# Side-chain substitutions in a nanobody against a GRAM domain-containing protein

The target is a GRAM domain-containing protein.

Target sequence: MTEEYEYEGKANLFKGFESTGGKLYLTKRALIHRPHKGNFQRGETIIALKEISDVTTRNTLLLVPNGLLVTSTDGETYKLVVEKRETWVEKINLLRKQH

Starting nanobody, numbered sequentially along the chain: EVQLQASGGGLVQAGGSLRLSCAASGRTSSILAMAWFRQAPGKEREFVTAISISNGITSYTDSVKGRFTISRDNAKNTVYLEMNSLKPEDTAVYYCATLNYSGDLKTSVDDFKTYWGQGTQVTVSS

Predicted structure:
Amino acid sequence: MTEEYEYEGKANLFKGFESTGGKLYLTKRALIHRPHKGNFQRGETIIALKEISDVTTRNTLLLVPNGLLVTSTDGETYKLVVEKRETWVEKINLLRKQH
Amino acid sequence: EVQLQASGGGLVQAGGSLRLSCAASGRTSSILAMAWFRQAPGKEREFVTAISISNGITSYTDSVKGRFTISRDNAKNTVYLEMNSLKPEDTAVYYCATLNYSGDLKTSVDDFKTYWGQGTQVTVSS
């Protein structure tokens, strides 16, 4: 009944060569990665949709399959590995372009 | 459950060359990529270069492009770092690392693990 998230799925967030397994959540305002092992206060990464300038499906710096690259307007990049990466691109772009 | 042995460090004059090697043993069939990192005194460990085991694609940090080359042998369990035109700022402990997939049925394809070797010292004198 309570719909906190528009879409969600398992995701690894890579910082350099280190990966953090967790879940990726899409809300009307943000993309949120929450680590499996952390409580909600640790290791959470929040990217406001209005600050996303680009989302691409490419195997990136870490050379892993199923890569999703999210670029923010300040040039910061977020390197994720997700299932159904084309679906993630579609849903993120749909929501971030809404008024 | 991957063991990494890095070697080949030493003292060299600026402009010189060194070749580092890193041999992986243990659960090597799950290795997706191997990498070199370095840590200078008082600084955080930083990425230097990596190579994908499956397709050979390489990545380099900007400060080493054109000077360093990562390669692997036929067994795909050993990687090398050819370091040319060395500078004093390359002085650091160099660490080999692997990125592995765990393959646990209770987790998704998003469970990756990083294993670290012991460092090898590279010192570049002016």
């Amino acid at each position: 009944m309570t719909e906190e998230y528009e879409y969600e799925g398992k995701a690894n967030l890579f910082k350099g060569f280190e990966s953090t397994g967790g879940k990726l959540y899409l809300t009307k305002r943000a993309l949120i990665h929450r680590p499996h092992k952390g409580n909600f206060q640790r290791g959470e990464t929040i990217i406001a949709l209005k600050e996303i300038s680009d989302v691409t499906t490419r195997n990136t710096l870490l050379l892993v399959p199923n890569g999703l690259l999210v670029t923010s307007t300040d040039g910061e990049t977020y390197k994720l590995v997700v299932e159904k990466r084309e679906t993630w691109v579609e849903k993120i772009n749909l929501l971030r372009k809404q008024h | 459950e991957v063991q990494l042995q890095a070697s080949g460090g030493g003292l060299v004059q600026a402009g010189g060359s060194l070749r580092l090697s890193c041999a992986a043993s243990g659960r090597t069939s799950s290795i997706l990529a191997m990498a070199w990192f370095r840590q200078a005194p008082g600084k955080e460990r930083e990425f230097v270069t990596a190579i994908s085991i499956s397709n050979g694609i390489t990545s380099y940090t900007d400060s080493v492009k054109g000077r360093f080359t990562i390669s692997r042998d036929n067994a795909k369990n050993t990687v090398y770092l050819e370091m040319n035109s060395l500078k004093p700022e390359d002085t650091a402990v160099y660490y080999c690392a692997t990125l592995n997939y765990s393959g646990d049925l209770k987790t998704s394809v998003d469970d990756f693990k990083t294993y670290w070797g012991q460092g090898t010292q590279v010192t570049v004198s002016s």

All structures and outcomes are computed rather than measured, and each effect comes from comparing predicted interfaces.

## CDR3 and the target surface around Phe17

The first candidate is T107S+F112V+T114L, all in CDR3. Thr107 grazes target Lys10. Phe112 rests against target Asn12, Phe14, Val64 and Val81, with a backbone hydrogen bond to Ser19. Thr114 contacts target Phe17 and Glu18 and hydrogen-bonds to the Phe17 backbone. With these substitutions, binding is predicted to be better, and the candidate becomes the parent, the best design so far, on which further substitutions are made.

Ser107 brushes target Glu83, Val112 forms backbone hydrogen bonds to both Asn12 and Ser19, and Leu114 lies against Phe14 and Phe17. The nanobody's Ala35, Phe37 and Phe47 gain contact with target Leu61, while Ala35 and Ala97 leave target Phe17 and Leu99 leaves target Phe14. The binder seems to reseat itself, perhaps because valine suits strand-like pairing and leucine suits aromatic neighbours, but no substitution can be credited alone.

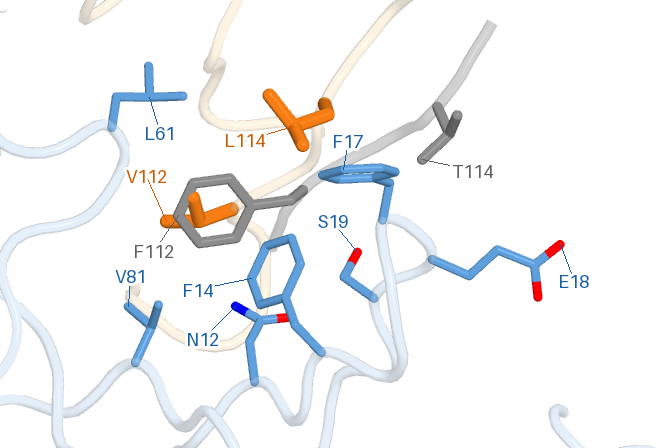
F112V and T114L near target Asn12, Phe14, Phe17 and Ser19, with old side chains in gray, new ones in orange and target residues in blue. In every panel, a dashed line is a polar contact in that particular model; the text counts only contacts that most of the models share.

L99I alters a CDR3 leucine that sits against target Thr60 and Leu61. The variant is predicted to underperform the parent and is set aside. It has no reliable placement on the target. Since the two residues are isomers, shape probably matters here, with isoleucine branching closer to the backbone.

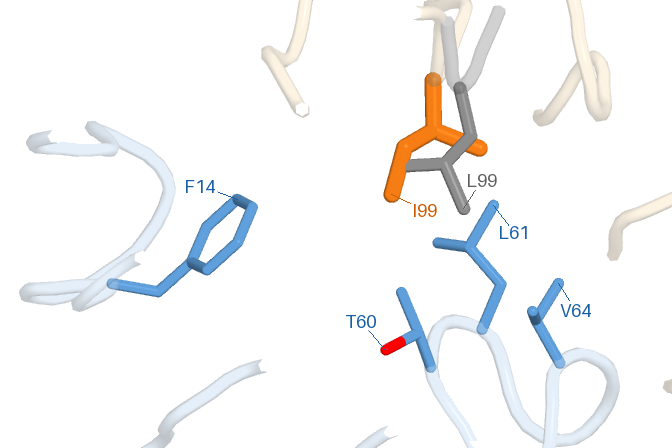
L99I beside target Phe14, Thr60, Leu61 and Val64.

## CDR2, its neighbours and the target's leucine-rich loop

A35P+A50H+I51V changes Ala35 in CDR1 and Ala50 in CDR2, both touching target Leu61, along with Ile51, which skims target Leu63. Under this variant, interaction is expected to be strongly disfavoured, and the parent stays. The complex is too uncertain to assign contacts. Proline may distort the nanobody's backbone, or histidine may crowd the space that alanine leaves for the target's leucine.

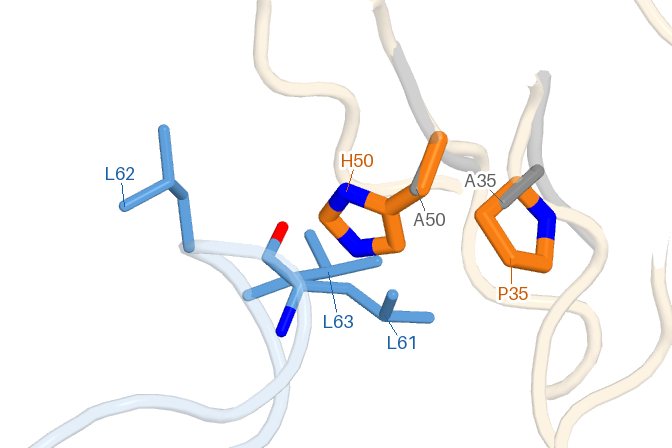
A50H and A35P, with the variant laid onto the parent's pose, near target Leu61, Leu62 and Leu63.

S52T+L105V+D110F spans two loops. Ser52 lightly touches target Leu63, and Leu105 has no consistent partner. Asp110 contacts target Lys10, Ala11 and His36, hydrogen-bonding to His36 and, through its backbone, to Asn12. If these substitutions are made, binding is likely to be much poorer, so none is kept. No dependable arrangement emerges. An aromatic ring replacing a carboxylate in polar surroundings is a plausible cause, although the other changes may contribute.

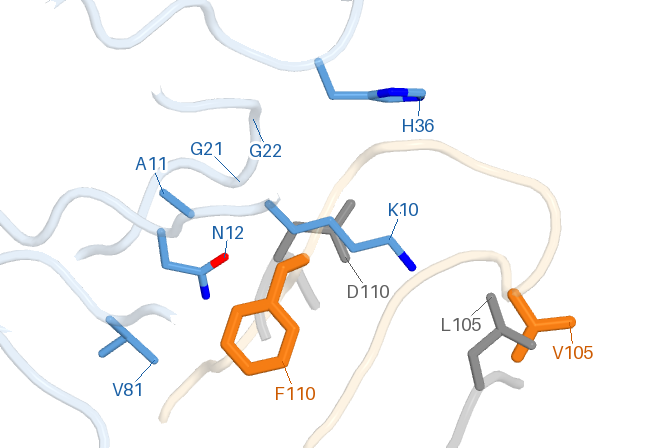
D110F and L105V, shown with target Lys10, Ala11, Asn12 and His36.

In S59Y+V112I, the outgoing CDR2 serine hydrogen-bonds to the backbone of target Leu61 and contacts Leu62 and Leu63, while Val112 makes its backbone bonds to target Asn12 and Ser19. Modelled binding falls below that of the parent, which is retained. Ile112 preserves both bonds. Tyr59 still meets the two leucines but loses the hydrogen bond, and the nanobody's Ala50 parts from target Leu61, making position 59 the likelier source of the loss.

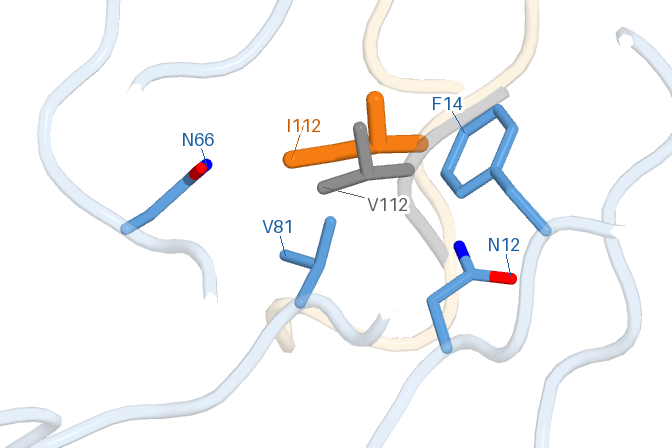
V112I among target Asn12, Phe14, Asn66 and Val81.

S59L changes only that serine, with its bond to target Leu61 and its contacts with Leu62 and Leu63. Interaction is predicted to be heavily disfavoured, and the substitution is dropped. The binder's position becomes uncertain. Leucine might seem a natural match for this loop, but the site apparently needs a small side chain that can reach the target's backbone with a hydroxyl.

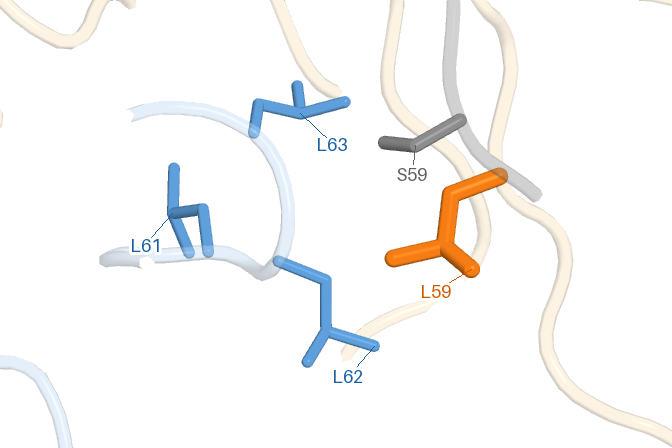
S59L next to target Leu61, Leu62 and Leu63.

L114M replaces the CDR3 leucine lying against target Phe14 and Phe17. With methionine, binding is likely to be comparable, and the parent keeps its leucine. Met114 makes only light contact with target Phe14, Phe17 and Leu61. A flexible hydrophobic chain of similar size seems to be an adequate substitute.

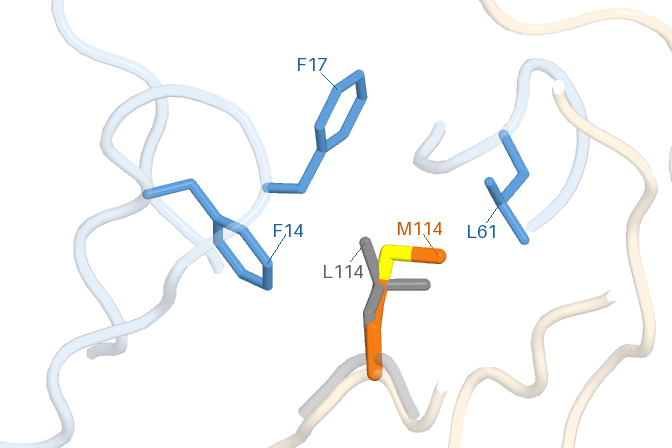
L114M with target Phe14, Phe17 and Leu61.

S52L+S59L exchanges two CDR2 serines: Ser52, at the edge of target Leu63, and Ser59, bonded to the Leu61 backbone and touching Leu62 and Leu63. The variant is predicted to underperform the parent by a wide margin and is discarded. Its contacts cannot be established. S59L alone has a similar effect, so the result says little about Leu52, except that it offers no rescue.

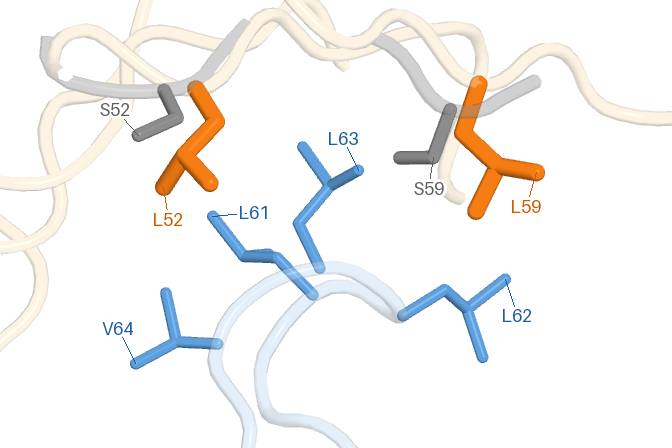
S59L and S52L along target Leu61 to Val64.

## CDR1 and the CDR3 segment near target Lys10

S30N+V109E pairs Ser30 in CDR1, which has no regular target contact, with Val109 in CDR3, which touches target Lys10, Val81, Val82 and Glu83 and makes a backbone hydrogen bond to Asn12. Under this variant, interaction is expected to be favoured, and it becomes the parent.

Asn30 remains out of contact, and Glu109 only grazes target Lys10. The nanobody's Val112 gains target Val81, while Asp110 loses its bond to target Asn12 and its interactions with His36. Extra negative charge near the lysine may help, but these contacts do not clearly explain the gain, and the two substitutions are not separated.

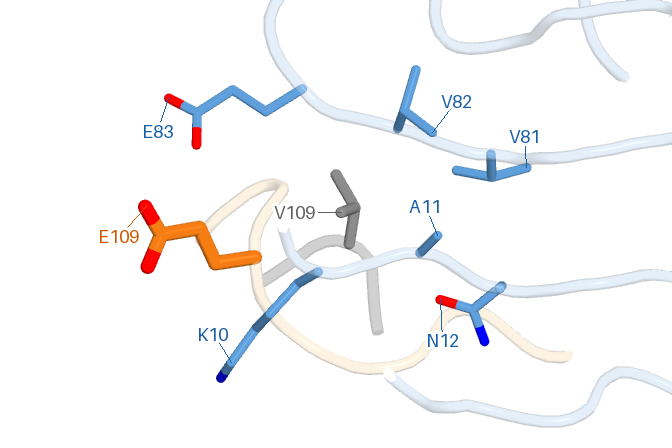
V109E near target Lys10, Asn12, Val81 and Glu83.

L32I+I57R changes Leu32 in CDR1, which lacks a stable partner, and Ile57 in CDR2, which leans on target Leu63. If both are made, binding is likely to be better, and the pair is carried forward. Ile32 now reaches target Val64, whereas Arg57 only brushes Leu63. The new hydrophobic contact may outweigh the diminished one, though arginine could contribute in its own right.

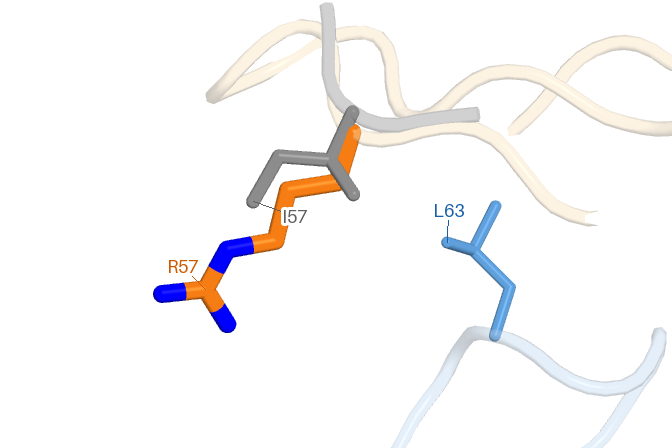
I57R beside target Leu63.

D111Q+V112R alters adjacent CDR3 residues. Asp111 forms a salt bridge with target Lys10 and a hydrogen bond to His36; Val112 contacts target Val81 and bonds through its backbone to Asn12 and Ser19. Predicted binding falls far short of the parent's, and the candidate is abandoned. No trustworthy pose is found. Glutamine cannot form the salt bridge, and arginine brings length and positive charge to a site occupied by a compact hydrophobe, so either could be responsible.

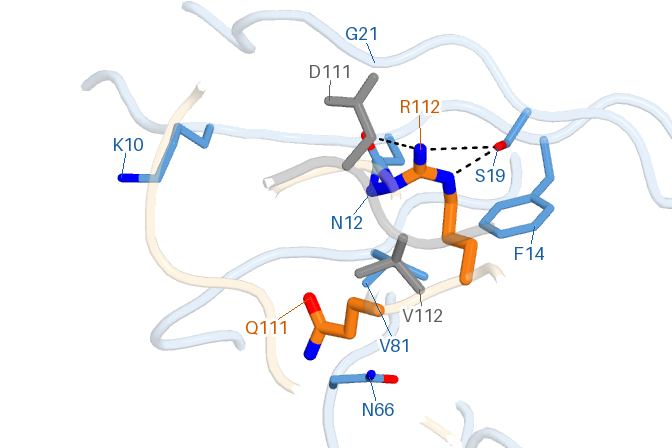
V112R and D111Q facing target Lys10, Asn12, Ser19 and Val81.

D110G+L114T replaces Asp110, whose backbone now bonds to target Lys10, and Leu114, which rests on target Phe17. Interaction is predicted to be strongly disfavoured, leaving the parent in place. Gly110 retains just a glancing contact with target Lys10, as does Thr114 with Phe14 and Phe17. Glycine may loosen the loop, while the shorter, more polar threonine probably covers the aromatic rings less well.

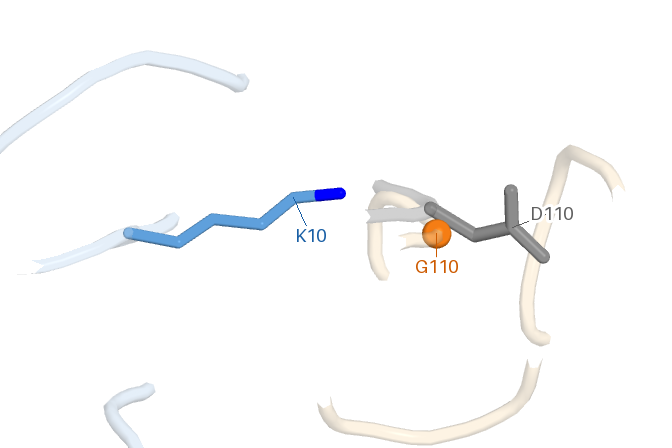
D110G next to target Lys10.

N100S changes a CDR3 asparagine with no persistent target contact. With this substitution, binding is likely to be better, and the candidate becomes the parent. Ser100 also stays clear of the target, and the nanobody's Ala35 loses its contact with target Leu61. The contacts do not account for the improvement, which may reflect the conformation of the loop.

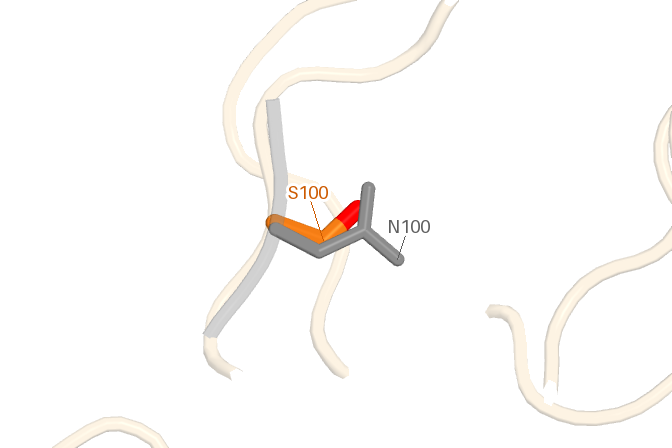
N100S, with no target residue close enough to be drawn.

## CDR2 and CDR3 across the loop and strand surfaces

T58Y+D111Y replaces Thr58 in CDR2, which skims target Leu63, and Asp111, which hydrogen-bonds to target His36. The variant is expected to underperform the parent and is not adopted. Tyr58 remains marginal, Tyr111 contacts target Asn12 in place of the His36 bond, and the nanobody's Ser59 loses touch with target Leu63. The added aromatic surface apparently fails to repay these losses.

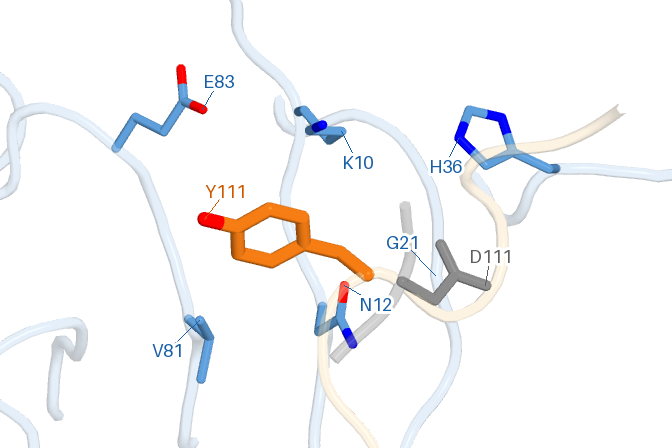
D111Y near target Lys10, Asn12 and His36.

T58L+S59R changes the same peripheral threonine and Ser59, still bonded to the backbone of target Leu61 and touching Leu62 and Leu63. Under this variant, modelled interaction is disfavoured, and the parent stands. Leu58 only grazes target Leu63. Arg59 keeps both leucine contacts but bonds to the backbone of Leu62 instead. Together with the tyrosine and leucine variants, this suggests that serine's size and particular hydrogen bond are hard to replace.

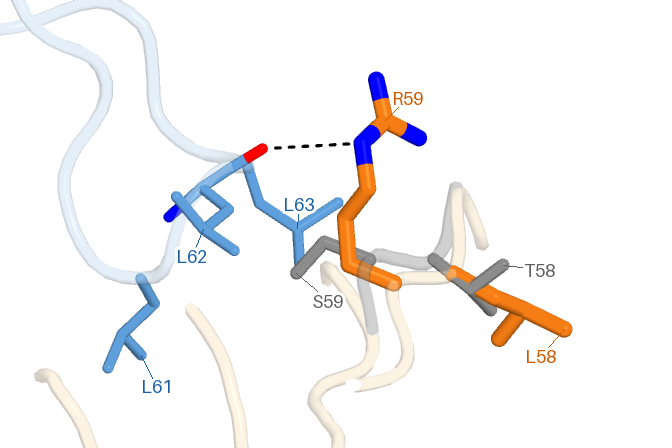
S59R and T58L beside target Leu61, Leu62 and Leu63.

A50S+L99D+L114F alters three hydrophobic contacts: Ala50 with target Leu61, Leu99 with target Thr60, Leu61 and Val64, and Leu114 with target Phe17. If these substitutions are made, binding is likely to be far poorer, and they are rejected. The binder has no well-defined placement. Burying aspartate against the nonpolar loop is probably costly, although a polar residue at 50 or a larger ring at 114 may also interfere.

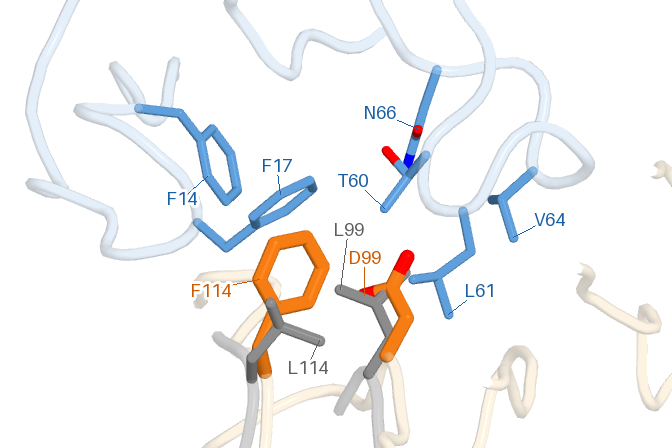
L99D and L114F with target Phe14, Phe17, Thr60, Leu61 and Val64.

I51V+D111S+L114V shortens Ile51, at the margin of target Leu63; Asp111, bonded to target His36; and Leu114, against target Phe17. Predicted binding trails that of the parent, which is kept. Val51 and Val114 preserve their contacts, but Ser111 loses the bond and merely brushes target Asn12 and Gly21. The nanobody's framework Arg45 also leaves target Phe17. Both the missing carboxylate and thinner coverage of that ring could matter.

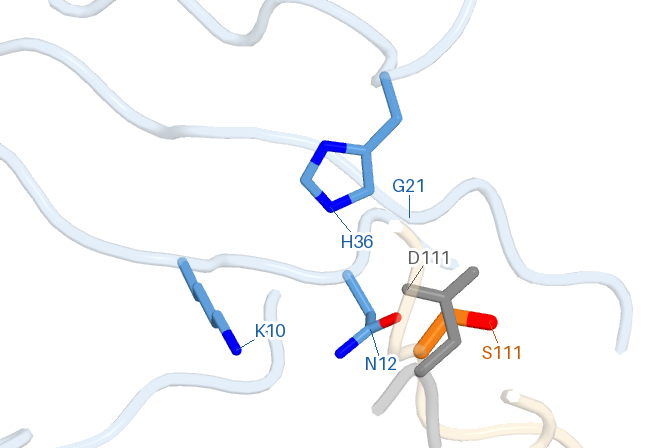
D111S near target Lys10, Asn12, Gly21 and His36.

V112A trims the valine that touches target Val81 and makes backbone bonds to Asn12 and Ser19. Interaction is expected to be strongly disfavoured, so valine stays. Ala112 keeps the Asn12 bond but loses Ser19 and Val81, while the nanobody's Ala35 regains target Leu61. A side-chain change thus costs a backbone bond, suggesting that valine's branching helps hold this segment against the target's strands.

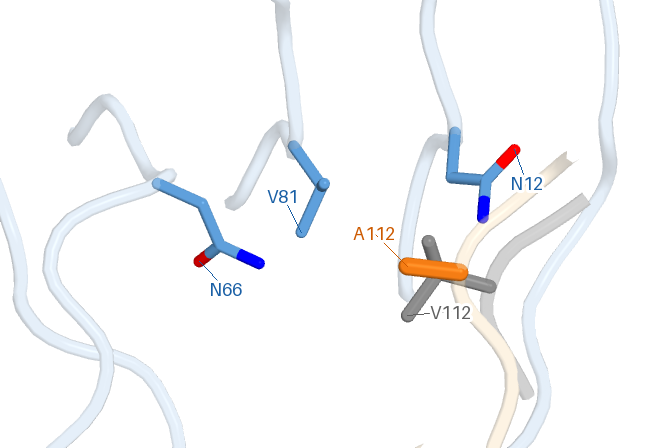
V112A with target Asn12, Asn66 and Val81.

D110E lengthens the aspartate whose backbone bonds to target Lys10. With glutamate, binding is likely to be comparable, and the parent is unchanged. Glu110 keeps the same bond and the same charge, which probably explains the tolerance.

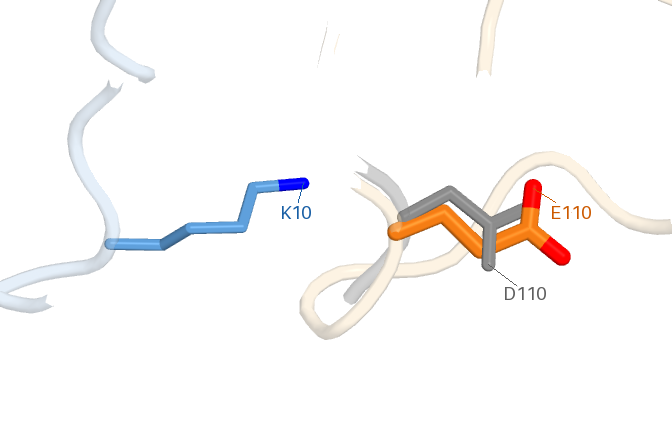
D110E beside target Lys10.

## The assembled interface

The best design carries S30N+L32I+I57R+N100S+T107S+V109E+F112V+T114L. It is predicted to bind far better than the starting nanobody, and its interface is modelled with confidence.

Final sequence: EVQLQASGGGLVQAGGSLRLSCAASGRTSNIIAMAWFRQAPGKEREFVTAISISNGRTSYTDSVKGRFTISRDNAKNTVYLEMNSLKPEDTAVYYCATLSYSGDLKSSEDDVKLYWGQGTQVTVSS

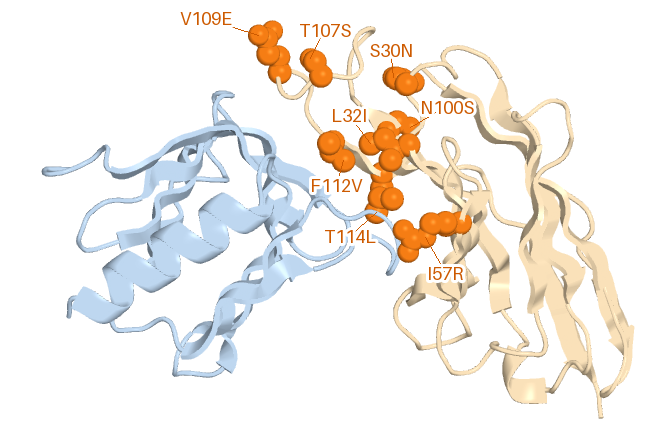
The final complex, with the target in pale blue, the binder in pale orange and side chains that differ from the start as orange spheres.

## What the target wants from a binder

The predictions favour hydrophobic coverage of the target's loop from Thr60 to Val64, supplied by the nanobody's Ile32, Phe37, Phe47, Ala50 and Leu99, with Ser52 against target Leu63. Leucine is preferred to its isomer at 99. Position 59 favours a small serine that bonds to the target's Leu61 backbone. Target Phe17 is covered by the framework's Phe37, Arg45 and Trp116 and by position 114, where leucine and methionine perform similarly.

Along the target's strands, the predictions favour backbone pairing. Binder positions 109 and 110 bond to target Lys10, and either acidic residue serves at 110. Val112 bonds to target Asn12 and Ser19 while contacting Val81, and Asp111 adds a hydrogen bond to target His36. Serine is preferred to asparagine at binder position 100, despite making no steady contact.

The clearest substitutions to avoid, each tested alone, are leucine at 59, alanine at 112 and isoleucine at 99. Evidence from combined substitutions also argues, less firmly, against other large residues at 59, crowding at 35 and 50, charge at 99 or 112, and removal of the acids at 110 and 111.